# Reading a minibinder interface on beta-hydroxyacyl-ACP dehydratase

Our starting design is a 78-residue minibinder that lays a strand and a helix against its target, beta-hydroxyacyl-ACP dehydratase from Chromobacteriaceae.

Target sequence: MAARQFSGEELAALLPHAGDAFFLSDAEVDGWKASGGASWRADHPHLRGHFPGEPIVPGVYLLEAAAQLAGVAIRCGAEDWTPETLGVLAGVRKSYFHRFVRPDERVDYALEVKPTPGSAMYAVSGLGEVGGDKVLTVELTIAGVRR

Starting design: GKRTLKLLGVKAKIEQKGNIAHVEAEFDFEDEDDGKKLKFKVDMDLYDKNDNPELLAKSAAYQVKLFIFFLLNFFFFS

Computed backbone of the complex, before any changes:
């Protein structure tokens, strides 16, 4: 299957997140592999209070961006997902934040999604890098839930 | 479609050795739509390359708080 690329506008139409909750600027999906970027401006509302005078992108936001990117891949690849299927983060396994990420740094993600046979569960693993420096090694579990 | 969860309990352990903070947490939820009990597990390490242990400790503690916020307000897509 040929690789597919998504702009920020196309991603906004694909994901239910809106406004400040949507972290991806771009994505490319090739089968179960996905790459994409995310960054957070210094004046981003979610950085207020973390921490005053020392802005750091919270690790949970780095994980959410990874989950959003994995969601794009799953939406593209899963044959049994319908418009009513909701993807949820079901767990964070071994994940490592190798250094703090600061505002305006672009995190480049490279992820792989592995469907779990006989279930609506997807194992997600991969890396996030800033300028070639590793900042995140991630392992997530995503579940599809019907509403 | 929103998922509505009720937080039932949190167990967290943070251990810091030098420039590494290890965070383990379990969050127990009830799905208010069907009453099903859900357990969410977290296992992660935070490194501070600049060896600032006070910032590392603060950041590690804040992650547990942020997970509660995010899980109640949803990590999801459709």
């Amino acid at each position: 299957m040929a690789a597919r690329q998504f702009s920020g506008e196309e991603l906004a139409a694909l994901l239910p997140h809106a406004g400040d909750a949507f972290f991806l600027s771009d994505a490319e999906v090739d089968g179960w592999k996905a790459s994409g970027g995310a960054s957070w401006r210094a004046d981003h509302p979610h950085l207020r209070g973390h921490f005053p005078g020392e802005p750091i992108v919270p690790g949970v936001y780095l994980l959410e961006a990874a989950a959003q990117l994995a969601g794009v891949a799953i939406r593209c690849g899963a044959e049994d997902w319908t418009p009513e299927t909701l993807g949820v983060l079901a767990g964070v396994r071994k994940s490592y934040f190798h250094r703090f990420v600061r505002p305006d740094e672009r995190v480049d993600y490279a992820l792989e999604v592995k469907p779990t046979p006989g279930s609506a569960m997807y194992a997600v693993s991969g890396l996030g890098e800033v300028g070639g420096d590793k900042v995140l090694t991630v392992e997530l579990t995503i579940a599809g839930v019907r509403r | 479609g929103k998922r509505t969860l009720k937080l039932l309990g949190v167990k967290a352990k943070i251990e810091q050795k030098g420039n590494i903070a290890h965070v383990e947490a379990e969050f127990d939820f009830e799905d208010e739509d069907d009453g099903k009990k859900l357990k969410f597990k977290v296992d992660m390490d935070l490194y501070d390359k600049n060896d600032n242990p006070e910032l590392l400790a603060k950041s590690a503690a804040y992650q547990v708080k942020l997970f509660i916020f995010f899980l109640l307000n949803f990590f999801f897509f459709s």

The binder's third strand, Phe40 to Tyr47, pairs through backbone hydrogen bonds with target Val92, Ser95 and Phe97. Its helix covers target loop residues His50, Phe51 and Phe100 and meets a target helix at Val60, while its tail lies near target Val88.

All structures and binding changes here are computed, and none is measured. Each mutant is compared with its parent, the best design so far.

## 1. Asp48Tyr

Assessed against the target, the Asp48Tyr mutant is predicted to bind less strongly than the parent. Binder Asp48 sits in the loop after the pairing strand, against target Phe100. The mutant cannot be placed reliably, so crowding by the larger ring is only a possibility.

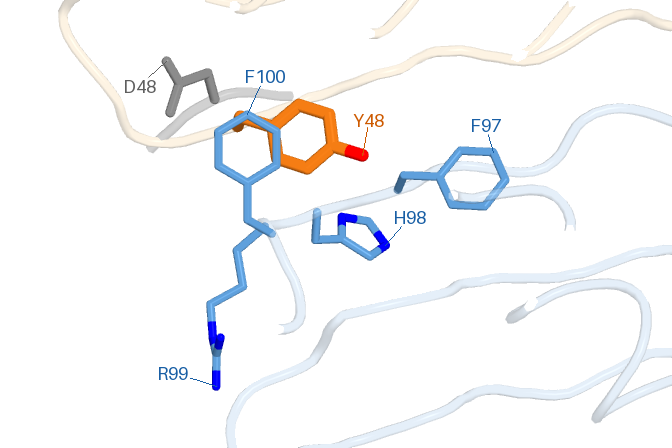
Asp48Tyr, with the old side chain gray, the new one orange, and target Phe97 to Phe100 blue. In every panel, a dashed line is a polar contact in that particular model; the text follows the consensus of the predictions, so the two can differ.

## 2. Asp43Tyr

With Asp43Tyr, predicted affinity goes down. Binder Asp43 pairs with the backbone of target Val92 and Ser95. Tyrosine has the same backbone groups yet yields no dependable model of the complex, suggesting that the side chain matters too.

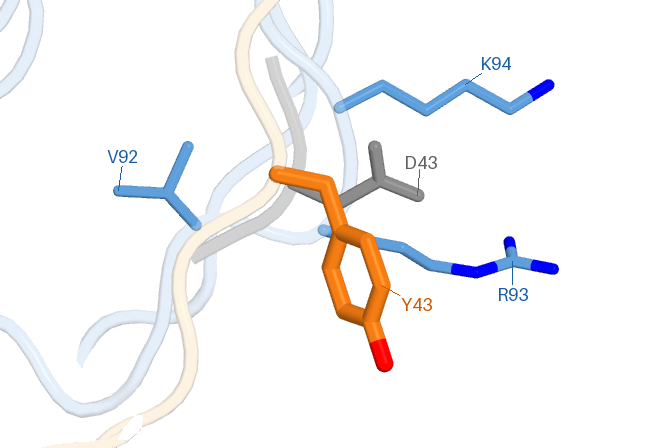
Asp43Tyr beside target Val92, Arg93 and Lys94.

## 3. Asp43Ser and Asp45Asn

Once Asp43Ser and Asp45Asn are introduced, the predicted interaction weakens. Both binder aspartates take part in strand pairing, and Asp45 also touches target Tyr96. The edits remove negative charge near target Arg93 and Lys94, but the mutant's placement is uncertain and we cannot separate their effects here.

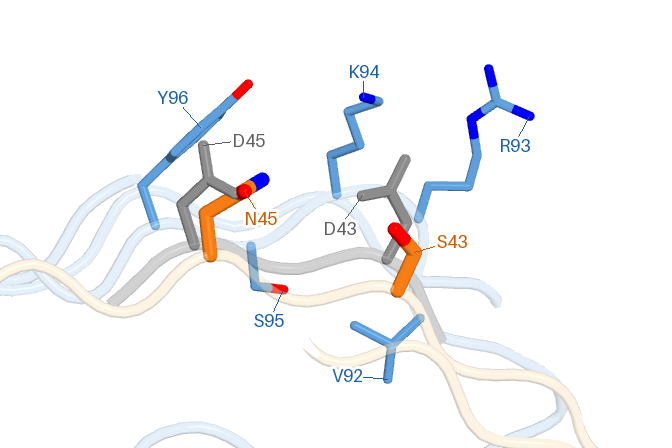
Asp43Ser and Asp45Asn along target Val92 to Tyr96.

## 4. Tyr47Glu

In terms of predicted binding, Tyr47Glu is a large improvement over the parent. At the end of the binder strand, tyrosine rests against target Tyr96, Phe97 and His98. Glutamate gives up the packing against Phe97, keeps the backbone bond to it, and adds a hydrogen bond to Tyr96, which may explain the gain. Binder Lys49 and Phe77 also reach target Arg99 and Val88, respectively. Glu47 is carried forward.

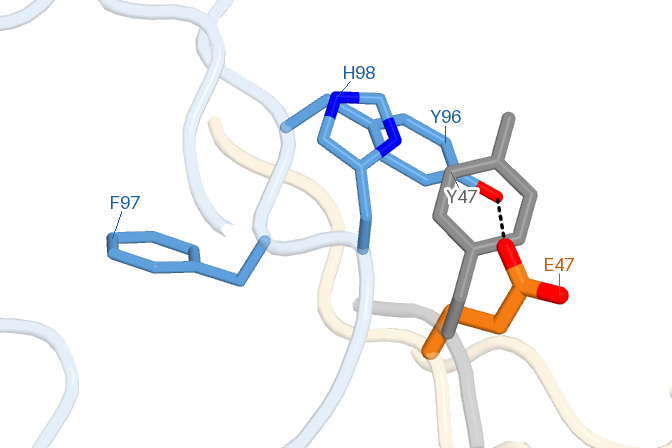
Tyr47Glu with target Tyr96, Phe97 and His98.

## 5. Phe70Leu

The Phe70Leu mutant is expected to bind about as strongly as the parent. This binder helix position keeps its contact with target Val60 and trades target Tyr61 for Glu64. A smaller hydrophobic group seems sufficient, but the parent retains Phe70.

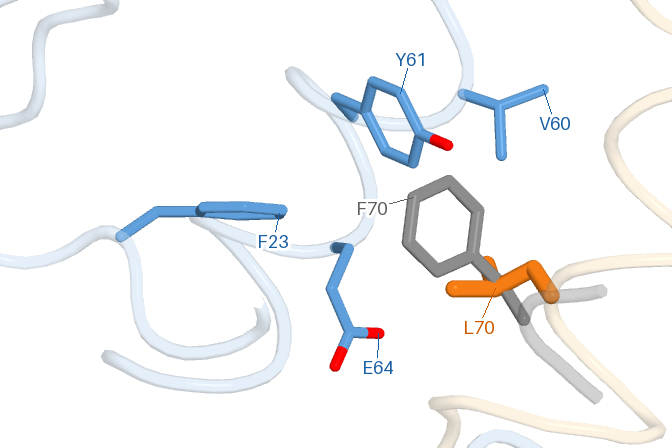
Phe70Leu near target Val60, Tyr61 and Glu64.

## 6. Asp43Glu and Asp48Ile

With Asp43Glu and Asp48Ile, computed affinity falls sharply. In the parent, Asp43 touches target Lys94 as well as pairing strands, and Asp48 touches target Phe100. No trustworthy arrangement emerges for the mutant. Keeping the charge at binder position 43 does not protect this pair, though either edit could be responsible.

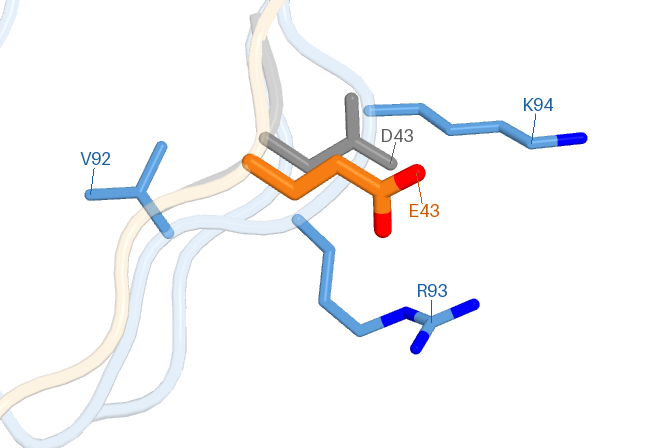
Asp43Glu beside target Val92, Arg93 and Lys94.

## 7. Ile20Leu and Asp48Asn

Once Ile20Leu and Asp48Asn are in place, the modelled interaction weakens. Ile20, on the binder's second strand, only grazes target Tyr96, and leucine makes no lasting contact. Binder Asn48 still meets target Phe100, but neighbouring Lys49 loses target Arg99, and binder Phe77 exchanges target Val88 for Leu15 and Trp81. Losing the charge may unsettle the loop, although neither edit is tested alone.

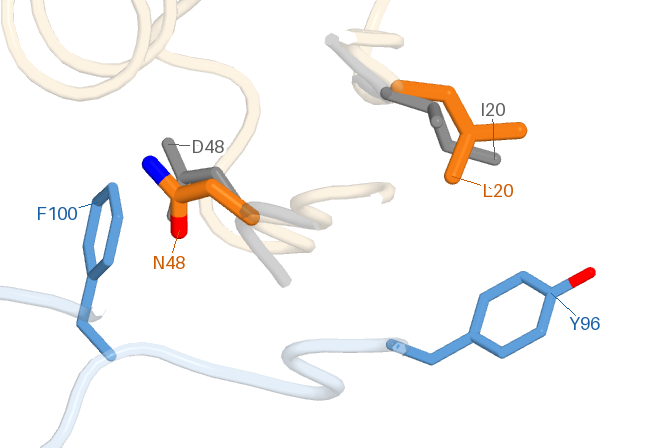
Ile20Leu and Asp48Asn with target Tyr96 and Phe100.

## 8. Phe75Leu

For predicted binding, Phe75Leu is neither a clear gain nor a clear loss. Both side chains rest on target Val88 from the binder's tail, so that contact apparently needs no ring. The edit is not kept.

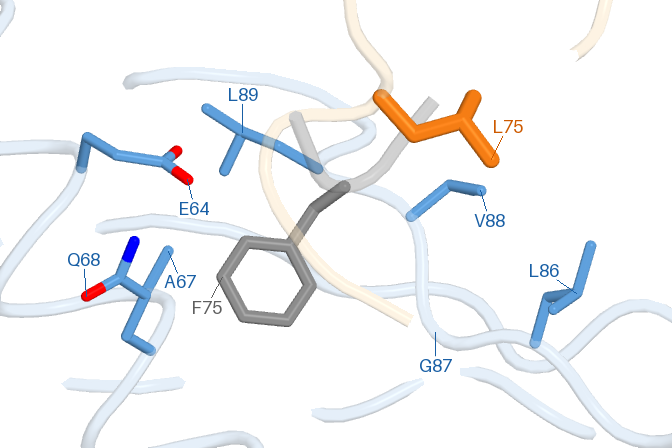
Phe75Leu near target Glu64 and Leu86 to Leu89.

## 9. Val42Arg

When Val42Arg is assessed, the mutant is predicted to bind far less strongly than the parent. Val42, on the binder's pairing strand, nestles against target Val92. Arginine leaves the binding geometry unresolved, plausibly because a long, charged side chain fits poorly into this nonpolar seam.

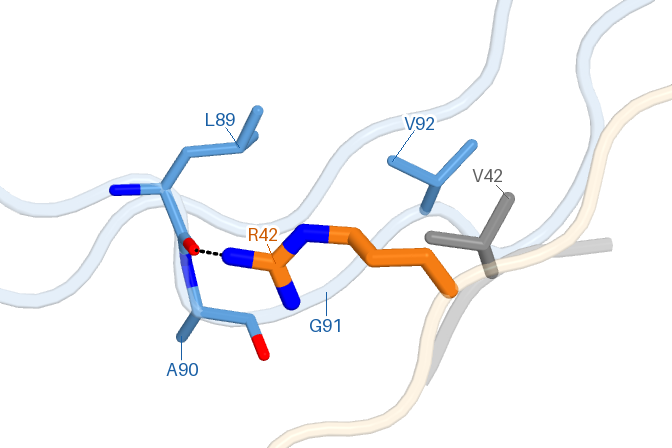
Val42Arg beside target Leu89 to Val92.

## 10. Phe69Leu

With Phe69Leu, predicted affinity stays roughly level. Neither residue at this binder helix position touches the target consistently. A hydrogen bond appears between binder Ser78 and target Arg75 without evident benefit, and the parent stands.

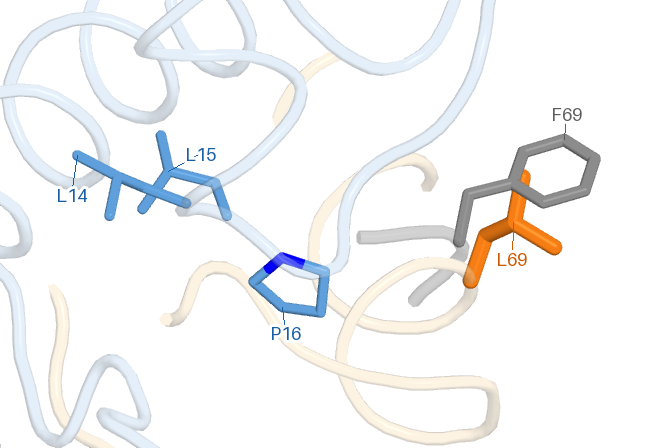
Phe69Leu with target Leu14, Leu15 and Pro16.

## 11. Gln63Asp

Once Gln63Asp is introduced, the predicted interaction strengthens. From the binder helix, both residues hydrogen-bond to the backbone of target Gly59 and Val60, but aspartate packs against Gly59 as well as Val60. These residues begin a target helix, where free backbone NH groups generally welcome a negative charge, a likely reason for the gain. Elsewhere, binder Phe76 gains target Glu64, while binder Lys49 and Phe77 lose target Arg99 and Val88. Asp63 is carried forward.

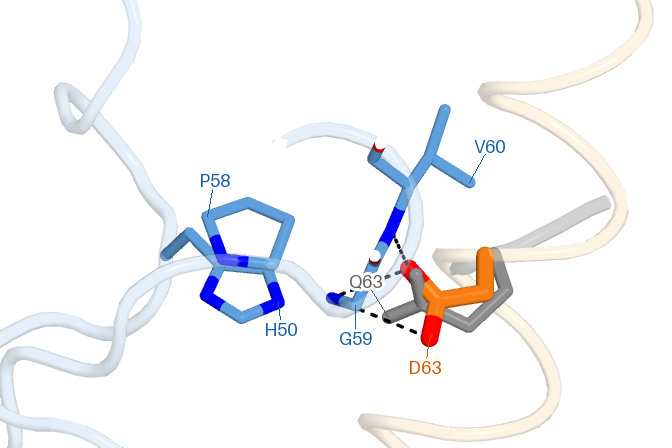
Gln63Asp with target His50, Pro58, Gly59 and Val60.

## 12. Phe67Arg

In terms of predicted binding, Phe67Arg is a large step backward. Phe67 extends from the binder helix onto target Val60, Leu63 and Val92, whereas arginine keeps only Val60. Binder Val42 also loses target Val92, and binder Phe76 loses target Glu64. The charge probably disrupts a hydrophobic cluster shared by the binder's helix and strand.

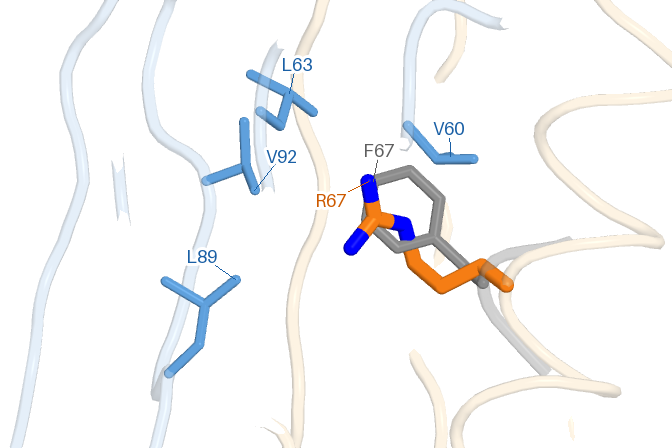
Phe67Arg among target Val60, Leu63, Leu89 and Val92.

## 13. Asn50Glu and Phe75Trp

The mutant with Asn50Glu and Phe75Trp is predicted to bind more strongly than the parent. In the binder loop, Asn50 hardly reaches target Arg102, whereas glutamate forms a salt bridge with it and touches target Phe100. In the tail, Phe75 contacts target His17 and Leu86 in this parent. Tryptophan instead lies along target Gly87 to Leu89 and hydrogen-bonds to the Leu89 backbone, presumably through its ring NH.

Binder Asn52 also bonds to target Glu54, and binder Leu56 replaces Ser59 against target Phe100. Either edit could supply the gain, and both are carried forward.

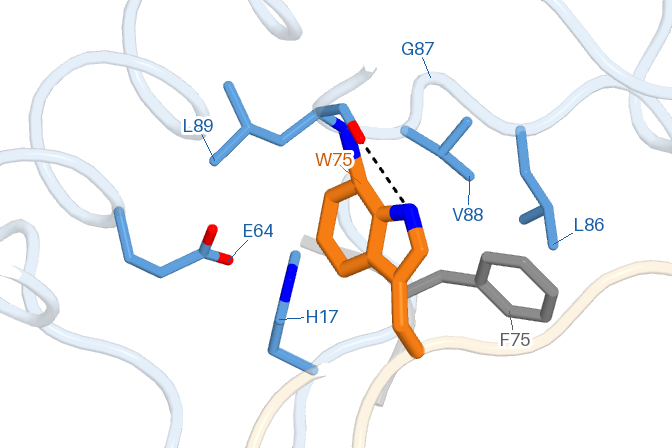
Phe75Trp with target His17, Glu64 and Leu86 to Leu89.

## 14. Lys49Asp and Tyr62Leu

With Lys49Asp and Tyr62Leu, predicted affinity drops steeply. Binder loop position 49 still touches target Arg99 but loses its hydrogen bond to the backbone of target His98. On the binder helix, Leu62 meets target His50 and Phe51 as tyrosine does, though without an aromatic face. Binder Glu50 and Leu66 also lose target Phe100 and Tyr61, respectively. The cost cannot be assigned to one edit.

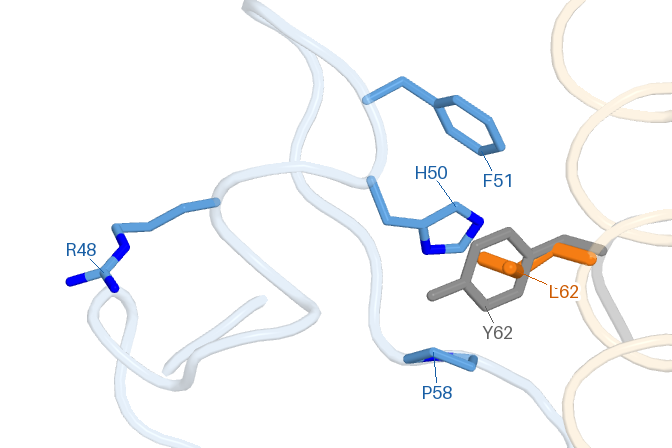
Tyr62Leu near target Arg48, His50, Phe51 and Pro58.

## 15. Ser59Val

Once Ser59Val is made, the computed interaction weakens. Ser59 on the binder helix only brushes target Phe51, Ile56 and Phe100, while valine packs against both rings. However, binder Glu50 leaves Phe100 and lies near the like-charged target Glu54, and binder Asn52 and Asp43 lose hydrogen bonds to target Glu54 and Lys94. The added bulk seems to cost more elsewhere than it earns locally.

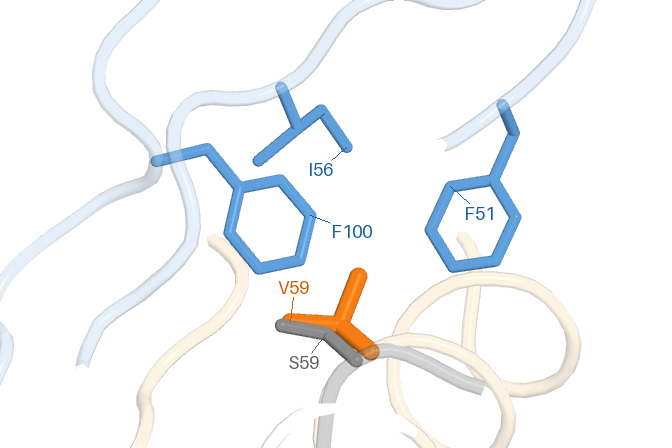
Ser59Val with target Phe51, Ile56 and Phe100.

## 16. Asp45Asn

In terms of predicted binding, Asp45Asn is about even with the parent and is not kept. The binder strand still pairs with target Ser95 and Phe97 and touches Tyr96, so this charge appears dispensable. That points toward Asp43Ser as the costly edit in mutant 3, although the parent there differs.

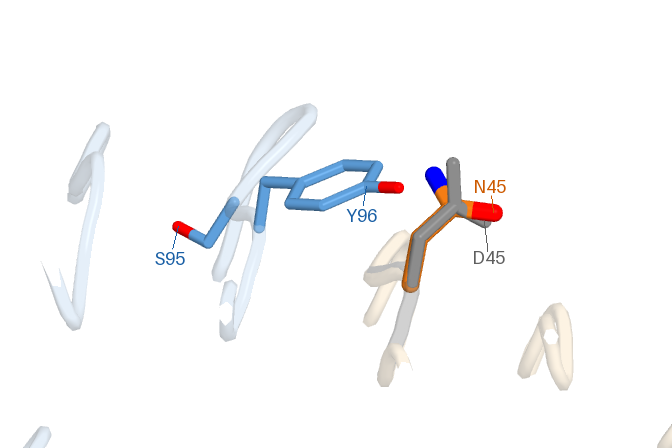
Asp45Asn beside target Ser95 and Tyr96.

## What this target wants from a binder

The best design, mutant 13, combines Tyr47Glu, Asn50Glu, Gln63Asp and Phe75Trp. It is predicted to bind far better than the start, and its interface is modelled with confidence.

Final design: GKRTLKLLGVKAKIEQKGNIAHVEAEFDFEDEDDGKKLKFKVDMDLEDKEDNPELLAKSAAYDVKLFIFFLLNFWFFS

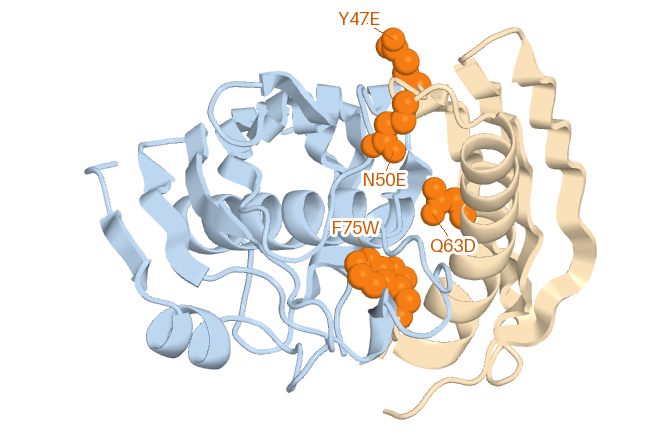
The final complex, with the target pale blue, the binder pale orange, and side chains that differ from the start as orange spheres.

The predictions favor a binder strand paired along target Val92 to Phe97, supported by hydrophobic side chains at binder positions 42 and 67. Around that core they favor acids with specific partners: binder Glu47 at target Tyr96, and binder Asp63 at the start of the target helix. Binder Glu50 and Trp75 are favored as a pair, reaching target Arg102 and the Leu89 backbone. The binder tolerates leucine in place of phenylalanine at 69, 70 or 75, and asparagine at 45.

The predictions also support keeping binder Asp43, Asp48, Lys49 and Tyr62, though much of that evidence comes from paired edits, and all of it for the last two. They argue against tyrosine at 43 or 48, against enlarging Ser59 to valine, and most strongly against putting arginine into the hydrophobic core at 42 or 67.